# Changing a minibinder, variant by variant

The target is a nitrile hydratase beta subunit domain-containing protein.

Target sequence: MSFAPGDAIVTSTANPSGHNRLPRYLRGKPGVVIARRGAFPLADLRARGEQPSPEMLYTVRFDARELWGRDAEPNATVQADLWESYLVAR

Starting binder sequence: GLVFPVRLKFPGDDKPAVIVTRDAKNPDIFSIAERHGDKYNVKKYDLKDAKDRIKELFGTKGAEILQ

Folding the sequences together gives this model.
Amino acid sequence: MSFAPGDAIVTSTANPSGHNRLPRYLRGKPGVVIARRGAFPLADLRARGEQPSPEMLYTVRFDARELWGRDAEPNATVQADLWESYLVAR
Amino acid sequence: GLVFPVRLKFPGDDKPAVIVTRDAKNPDIFSIAERHGDKYNVKKYDLKDAKDRIKELFGTKGAEILQ
């Protein structure tokens, strides 16, 4: 699955033990891809001594309101680098 | 890590107000760059102090970026 800058995504809601390090505040959240960073081994698998295949890493932009609701700073954004497998096309 | 660097950006700004990274040499340390004009002041924090600083900058829920 491949994404490009401008693509709308939703982050995965899956919570498999040991398979991803997607922080809770970023799970199931709508965002927009703003850059492709290149293919890198998933960090959680490398931390366990596994040899994972590299996966494309994307910078994704989230509206703070989508993360924290109306208590968030209006129109503020959060950008995080996330592996392709954390993203679902919207 | 997977979730770093994290960049916090306010409306009207062309650059992030805050950039949070995990230290390359010590995974228990976070670097927080705060924008002052055209430059960033960068300080290193342990997790507890990083949470406190992020709470000051963005409120209690913003500290979730460190989890």
């Amino acid at each position: 699955m491949s994404f490009a800058p401008g693509d709308a995504i939703v982050t995965s809601t899956a919570n498999p033990s040991g398979h991803n390090r997607l922080p809770r505040y970023l799970r199931g959240k709508p965002g927009v891809v703003i850059a492709r960073r290149g293919a890198f081994p998933l960090a959680d698998l490398r931390a366990r001594g596994e040899q994972p295949s590299p996966e494309m890493l994307y910078t994704v932009r989230f509206d703070a309101r989508e993360l924290w609701g109306r208590d968030a700073e209006p129109n503020a954004t959060v950008q995080a680098d996330l592996w392709e497998s954390y993203l679902v096309a919207r | 890590g997977l979730v770093f660097p994290v960049r916090l950006k306010f409306p009207g700004d062309d650059k992030p107000a805050v950039i949070v990274t995990r230290d390359a040499k010590n995974p228990d340390i976070f670097s927080i760059a705060e924008r002052h004009g055209d430059k960033y002041n960068v300080k290193k924090y342990d997790l507890k102090d990083a949470k406190d600083r992020i709470k000051e900058l963005f409120g209690t829920k913003g500290a979730e970026i460190l989890q």

All structures and binding effects described here, however plausible, are computed predictions rather than measurements.

## 1. Position 64

This variant puts arginine in place of the binder's Glu64, a second-helix residue that rests against target Tyr25 and hydrogen-bonds to target Trp68. Taken alone, it is predicted to bind less tightly than the running best, the starting design. No reliable bound structure emerges, perhaps because arginine's side chain cannot accept a hydrogen bond from tryptophan.

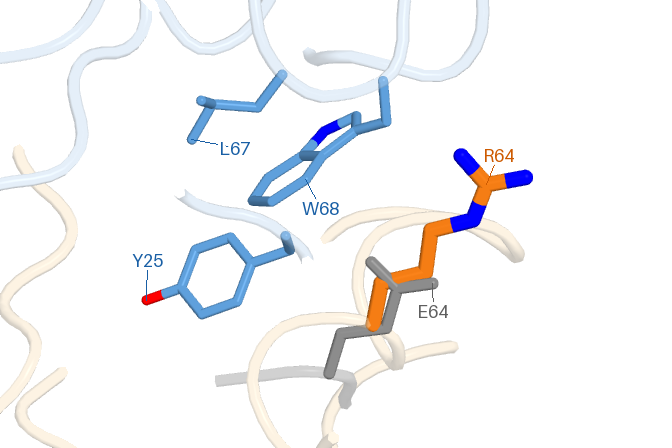
Arginine (orange) in place of Glu64 (gray), with target Tyr25, Leu67 and Trp68 (blue). Only one of the repeated predictions is pictured each time, with dashes for its possible hydrogen bonds; the description keeps to bonds found in a majority of the models.

## 2. Positions 7 and 9

The binder's first strand takes glutamate in place of Arg7 and arginine in place of Lys9. The original backbones hydrogen-bond to target Gln79 and Thr77 respectively, and Arg7, though near target Arg37, salt-bridges to target Asp81. One would expect this variant to bind more weakly than the running best. Its placement is uncertain, and either change could be responsible.

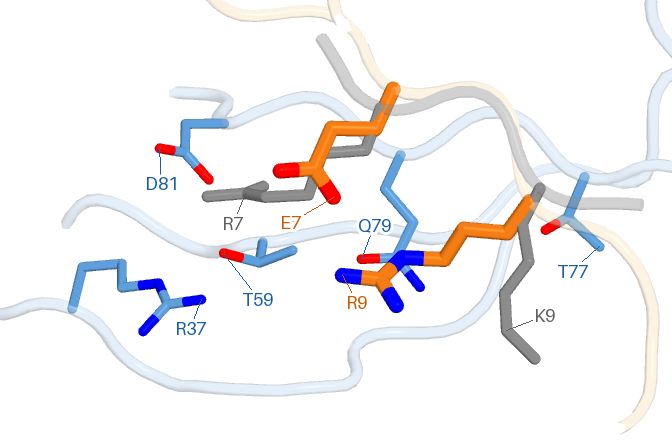
Glutamate in place of Arg7 and arginine in place of Lys9, with target Arg37, Thr77, Gln79 and Asp81.

## 3. Position 6

Methionine goes in place of Val6, a strand residue grazing target Tyr25, Val78 and Gln79. Applied to the running best, the change is predicted to disfavor binding. No dependable complex results; beta-branched valine may support the strand better.

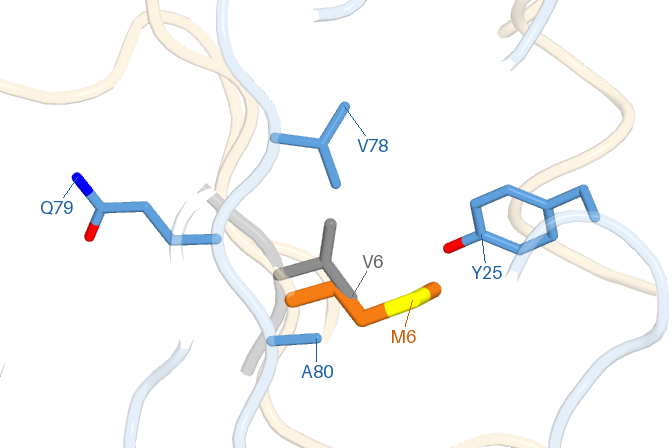
Methionine in place of Val6, with target Tyr25, Val78 and Gln79.

## 4. Positions 3 and 4

A binder loop takes isoleucine in place of Val3, which leans on target Pro23, and aspartate in place of Phe4, which skims target Asp81. What the pair produces is weaker predicted binding. The new contacts are unresolved, although repulsion between the aspartates could contribute.

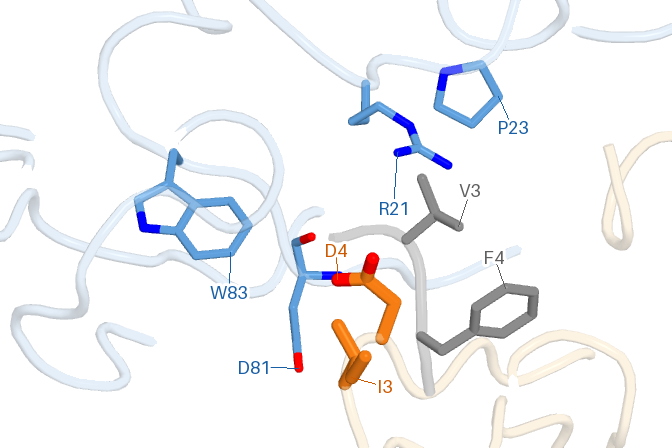
Isoleucine in place of Val3 and aspartate in place of Phe4, overlaid on the earlier pose, with target Pro23 and Asp81.

## 5. Position 7

Glutamate in place of Arg7, the partner of target Asp81, now comes alone. Assessed for binding, the variant is expected to hold the target less strongly than the running best. Its pose is doubtful, but the charge reversal probably turns attraction to that aspartate into repulsion.

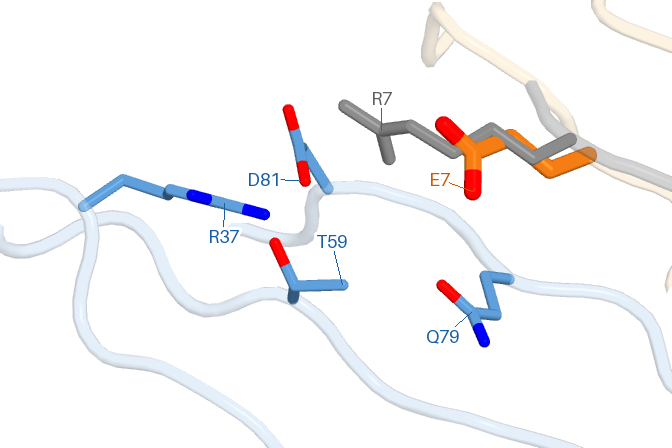
Glutamate in place of Arg7, with target Arg37, Gln79 and Asp81.

## 6. Positions 3 and 62

Leucine goes in place of Val3, which meets target Pro23, and valine in place of Gly62, a second-helix residue brushing target Trp68. Compared with the running best, the pair is predicted to reduce affinity. No clear binding mode emerges. Leucine may fit poorly, or beta-branched valine may strain the helix.

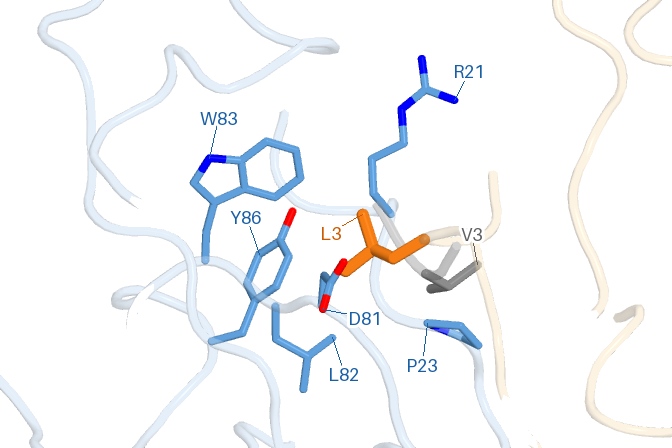
Leucine in place of Val3, with target Pro23, Leu82 and Trp83.

## 7. Positions 7 and 64

This variant has serine in place of Arg7 and methionine in place of Glu64, whose polar partners are target Asp81 and Trp68 respectively. It is predicted to bind less tightly than the running best. Its geometry is unsettled, but neither replacement seems able to reproduce the old polar interaction.

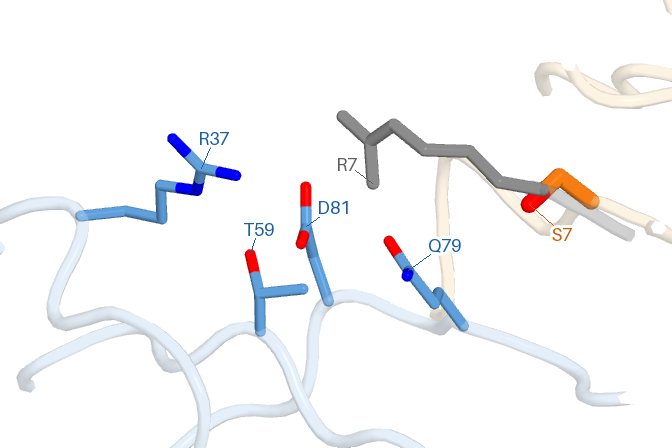
Serine in place of Arg7, with target Arg37, Gln79 and Asp81.

## 8. Positions 7 and 8

Glutamine goes in place of both Arg7, which pairs with target Asp81, and Leu8, which lies against target Val78. One would expect weaker binding than with the running best. The binder cannot be placed reliably; losing the charge, the hydrophobic contact or both could explain the result.

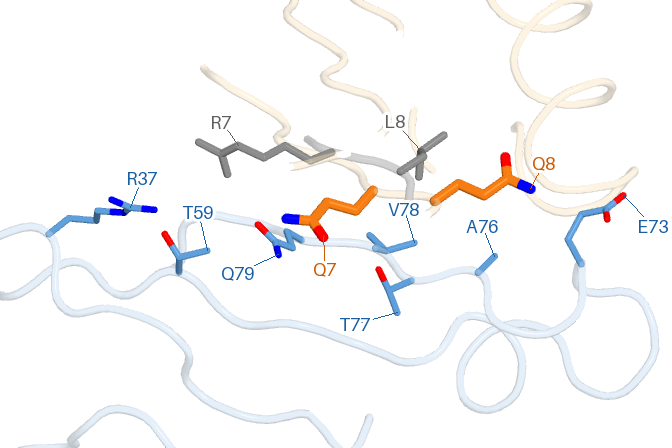
Glutamine in place of both Arg7 and Leu8, with target Arg37, Val78 and Gln79.

## 9. Positions 7 and 11

Methionine goes in place of Arg7, the partner of target Asp81, and leucine in place of Pro11, a loop residue touching target Asn75. Applied to the running best, these changes are computed to disfavor binding. No trustworthy structure results, but methionine cannot form a salt bridge, and leucine may loosen the loop.

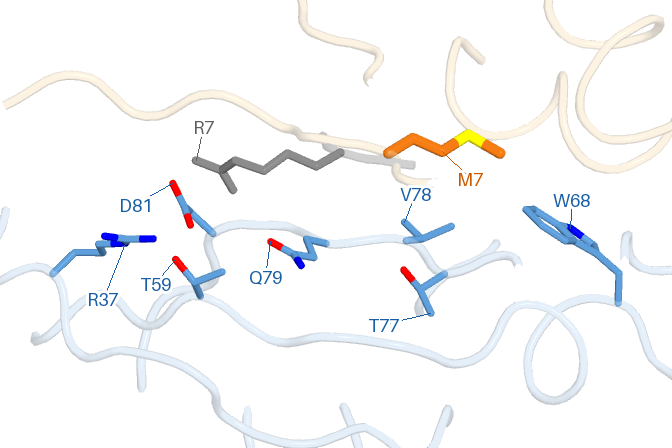
Methionine in place of Arg7, with target Arg37, Gln79 and Asp81.

## 10. Positions 62 and 67

Alanine goes in place of Gly62, which just reaches target Trp68, and aspartate in place of Gln67, which has no lasting target contact. What the pair produces is much tighter predicted binding, and this variant becomes the running best.

Binder Ala62 now sits against target Trp68, while Asp67 stays uninvolved and binder Phe10 loses contact with target Ala76. The added methyl plausibly covers part of the tryptophan ring and steadies the helix, though the two changes are not tested separately.

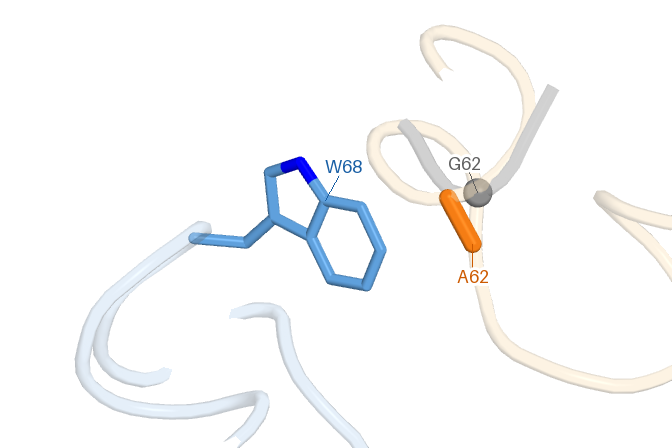
Alanine in place of Gly62, with target Trp68.

## 11. Positions 2 and 7

Phenylalanine goes in place of Leu2, a loop residue grazing target Pro23, and leucine in place of Arg7, the partner of target Asp81. On assessment, the variant is predicted to bind far less strongly than the running best. Phe2 only brushes target Arg21. Leu7 keeps the backbone hydrogen bond to target Gln79 but loses the salt bridge, the likelier cost.

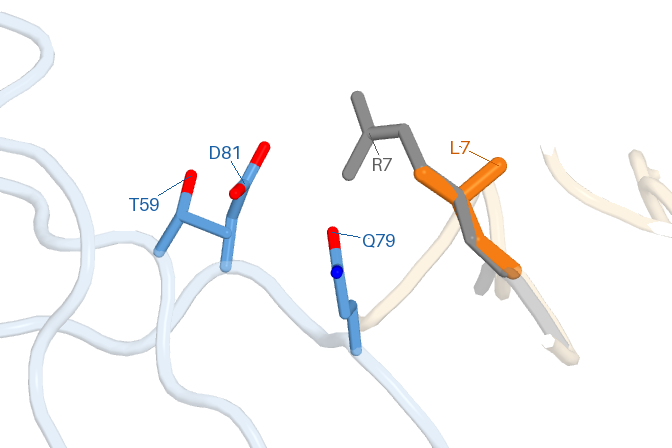
Leucine in place of Arg7, with target Thr59, Gln79 and Asp81.

## 12. Position 11

Tryptophan goes in place of Pro11, which rests on target Asn75. Compared with the running best, this is predicted to reduce affinity sharply. No convincing pose is found; the loop may need proline's rigidity or lack room for so large a ring.

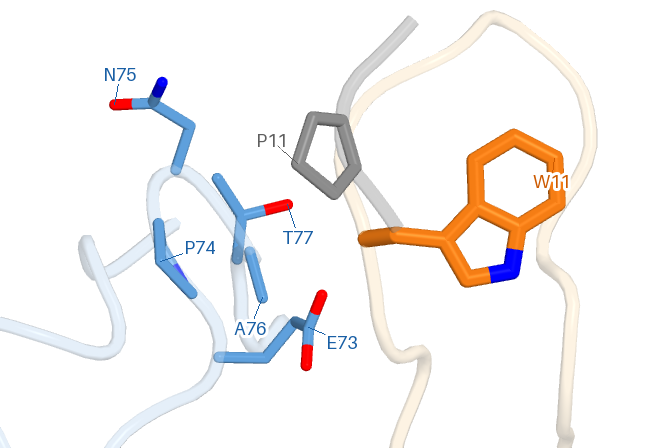
Tryptophan in place of Pro11, overlaid on the earlier pose, with target Glu73, Asn75 and Ala76.

## 13. Positions 6 and 62

Alanine goes in place of Val6, which lightly touches target Tyr25, Val78 and Gln79, and serine in place of Ala62, which abuts target Trp68. The variant is expected to bind far less tightly than the running best. Its contacts are uncertain: alanine could weaken the strand, and polar serine could suit the tryptophan poorly.

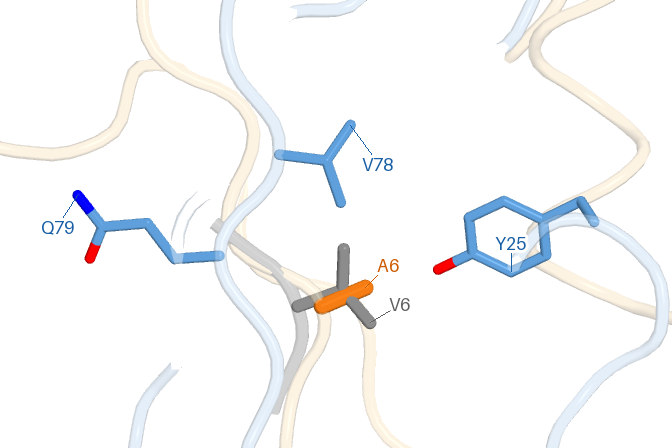
Alanine in place of Val6, with target Tyr25, Val78 and Gln79.

## 14. Position 10

Arginine goes in place of Phe10, a loop residue lying against target Glu73. One would expect this variant to bind more tightly than the running best, which it replaces. Arg10 keeps that contact and adds a salt bridge to the same glutamate. A long, positive side chain probably suits this acidic neighbor better than an aromatic ring does.

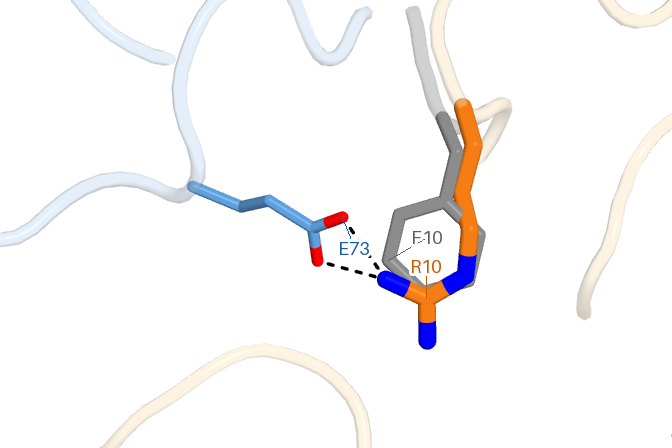
Arginine in place of Phe10, with target Glu73.

## 15. Position 65

Arginine goes in place of Ile65, a second-helix residue nestled against target Tyr25 and Trp68. Applied to the running best, it is predicted to disfavor binding strongly.

The binder shifts. Arg65 keeps target Tyr25 and hydrogen-bonds to the backbone of target Leu67, but leaves the tryptophan and approaches positively charged target Lys29. Binder Leu8 loses target Val78, and binder Lys61 loses its backbone hydrogen bond to target Trp68. This aromatic patch apparently prefers a hydrophobic partner.

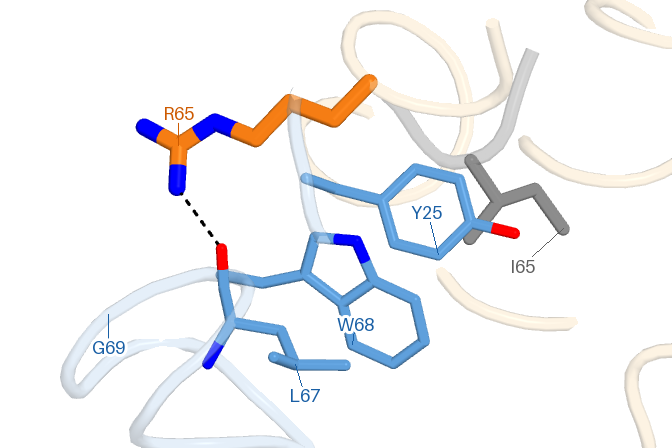
Arginine in place of Ile65, with the old binder overlaid on the new pose, beside target Tyr25, Leu67 and Trp68.

## 16. Position 57

Aspartate goes in place of Leu57, a first-helix residue that scarcely reaches target Glu73. What this produces is much weaker modelled binding, without a reliable pose. So faint a contact does not explain the result; leucine may instead support the binder's own fold.

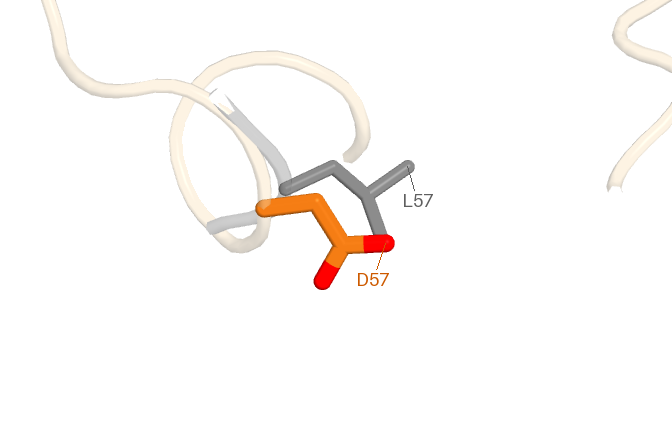
Aspartate in place of Leu57, with no target residue near enough to draw.

## 17. Positions 9 and 62

Isoleucine goes in place of Lys9, whose backbone pairs with target Thr77, and tyrosine in place of Ala62, which touches target Trp68. Assessed against the target, the variant is predicted to bind more strongly than the running best, and both changes are carried forward.

Ile9 keeps the backbone bond and presses against target Thr77 and Gln79, while Tyr62 spans target Trp68 and Ala72. Binder Arg7 and Pro11 gain packing against target Gln79 and Glu73 respectively, although binder Arg10 loses its salt bridge. Broader packing probably outweighs that loss, but neither change can be credited alone.

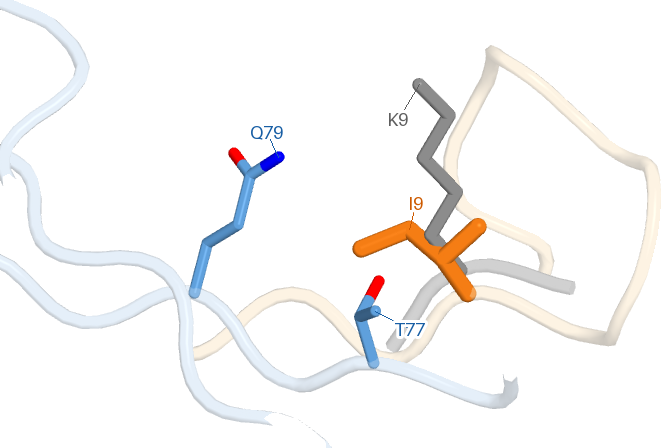
Isoleucine in place of Lys9, with target Thr77 and Gln79.

## 18. Positions 2 and 65

Glutamate goes in place of Leu2, now skimming target Arg21, and glycine in place of Ile65, which contacts target Tyr25 and Trp68. Compared with the running best, the pair is predicted to reduce affinity greatly.

The binder repositions, with Glu2 grazing target Ala43 and Gly65 making a backbone hydrogen bond to target Arg24. Binder Arg10 regains its salt bridge, among other added contacts, but Ile9 loses packing against target Thr77 and Glu64 its bond to target Trp68. Removing isoleucine from the aromatic patch is a likely cause, though not an isolated one.

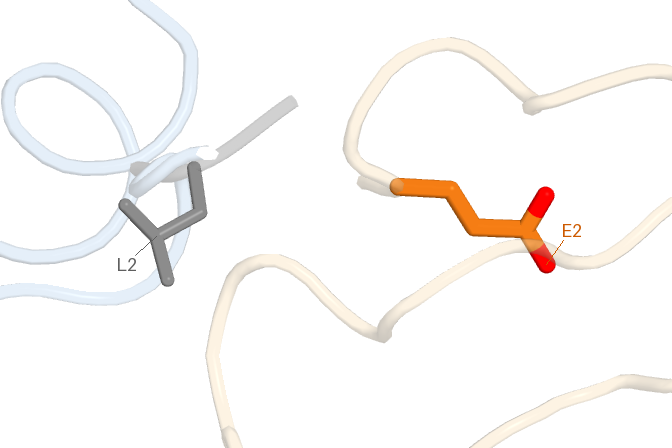
Glutamate in place of Leu2, with the old binder overlaid on the new pose and no target residue near enough to draw.

## What the predictions favor

Variant 17 is the overall best, predicted to bind far more tightly than the start. It carries Ile9, Arg10, Tyr62 and Asp67.

Final binder sequence: GLVFPVRLIRPGDDKPAVIVTRDAKNPDIFSIAERHGDKYNVKKYDLKDAKDRIKELFGTKYAEILD

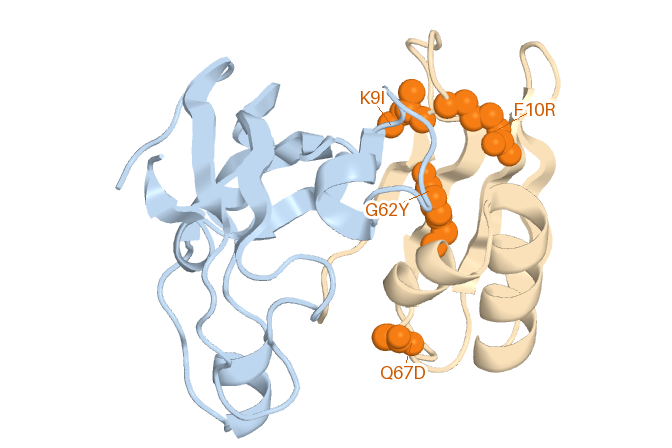
The final complex, with the target pale blue, the binder pale orange and side chains that differ from the start as orange spheres.

The predictions favor a binder strand paired with the backbone of target Thr77 and Gln79. Along it, positive Arg7 meets target Asp81, while hydrophobic Leu8 and Ile9 cover the target's strand. On either side, compact Val3 meets target Pro23 and Leu82, and Pro11 fits the target loop around Asn75. Arginine is preferred to phenylalanine at binder position 10, although its salt bridge does not persist.

They also favor a helix gathered around target Trp68, with Lys61 packing and hydrogen-bonding, alanine or tyrosine at position 62 offering packing surface, Glu64 accepting a hydrogen bond, and hydrophobic Ile65 also reaching target Tyr25.

Single changes argue against charge reversal at binder positions 7 and 64, aspartate at 57, arginine at 65, methionine at 6 and tryptophan at 11. Paired changes suggest, less directly, avoiding neutral replacements for Arg7 and glycine at 65.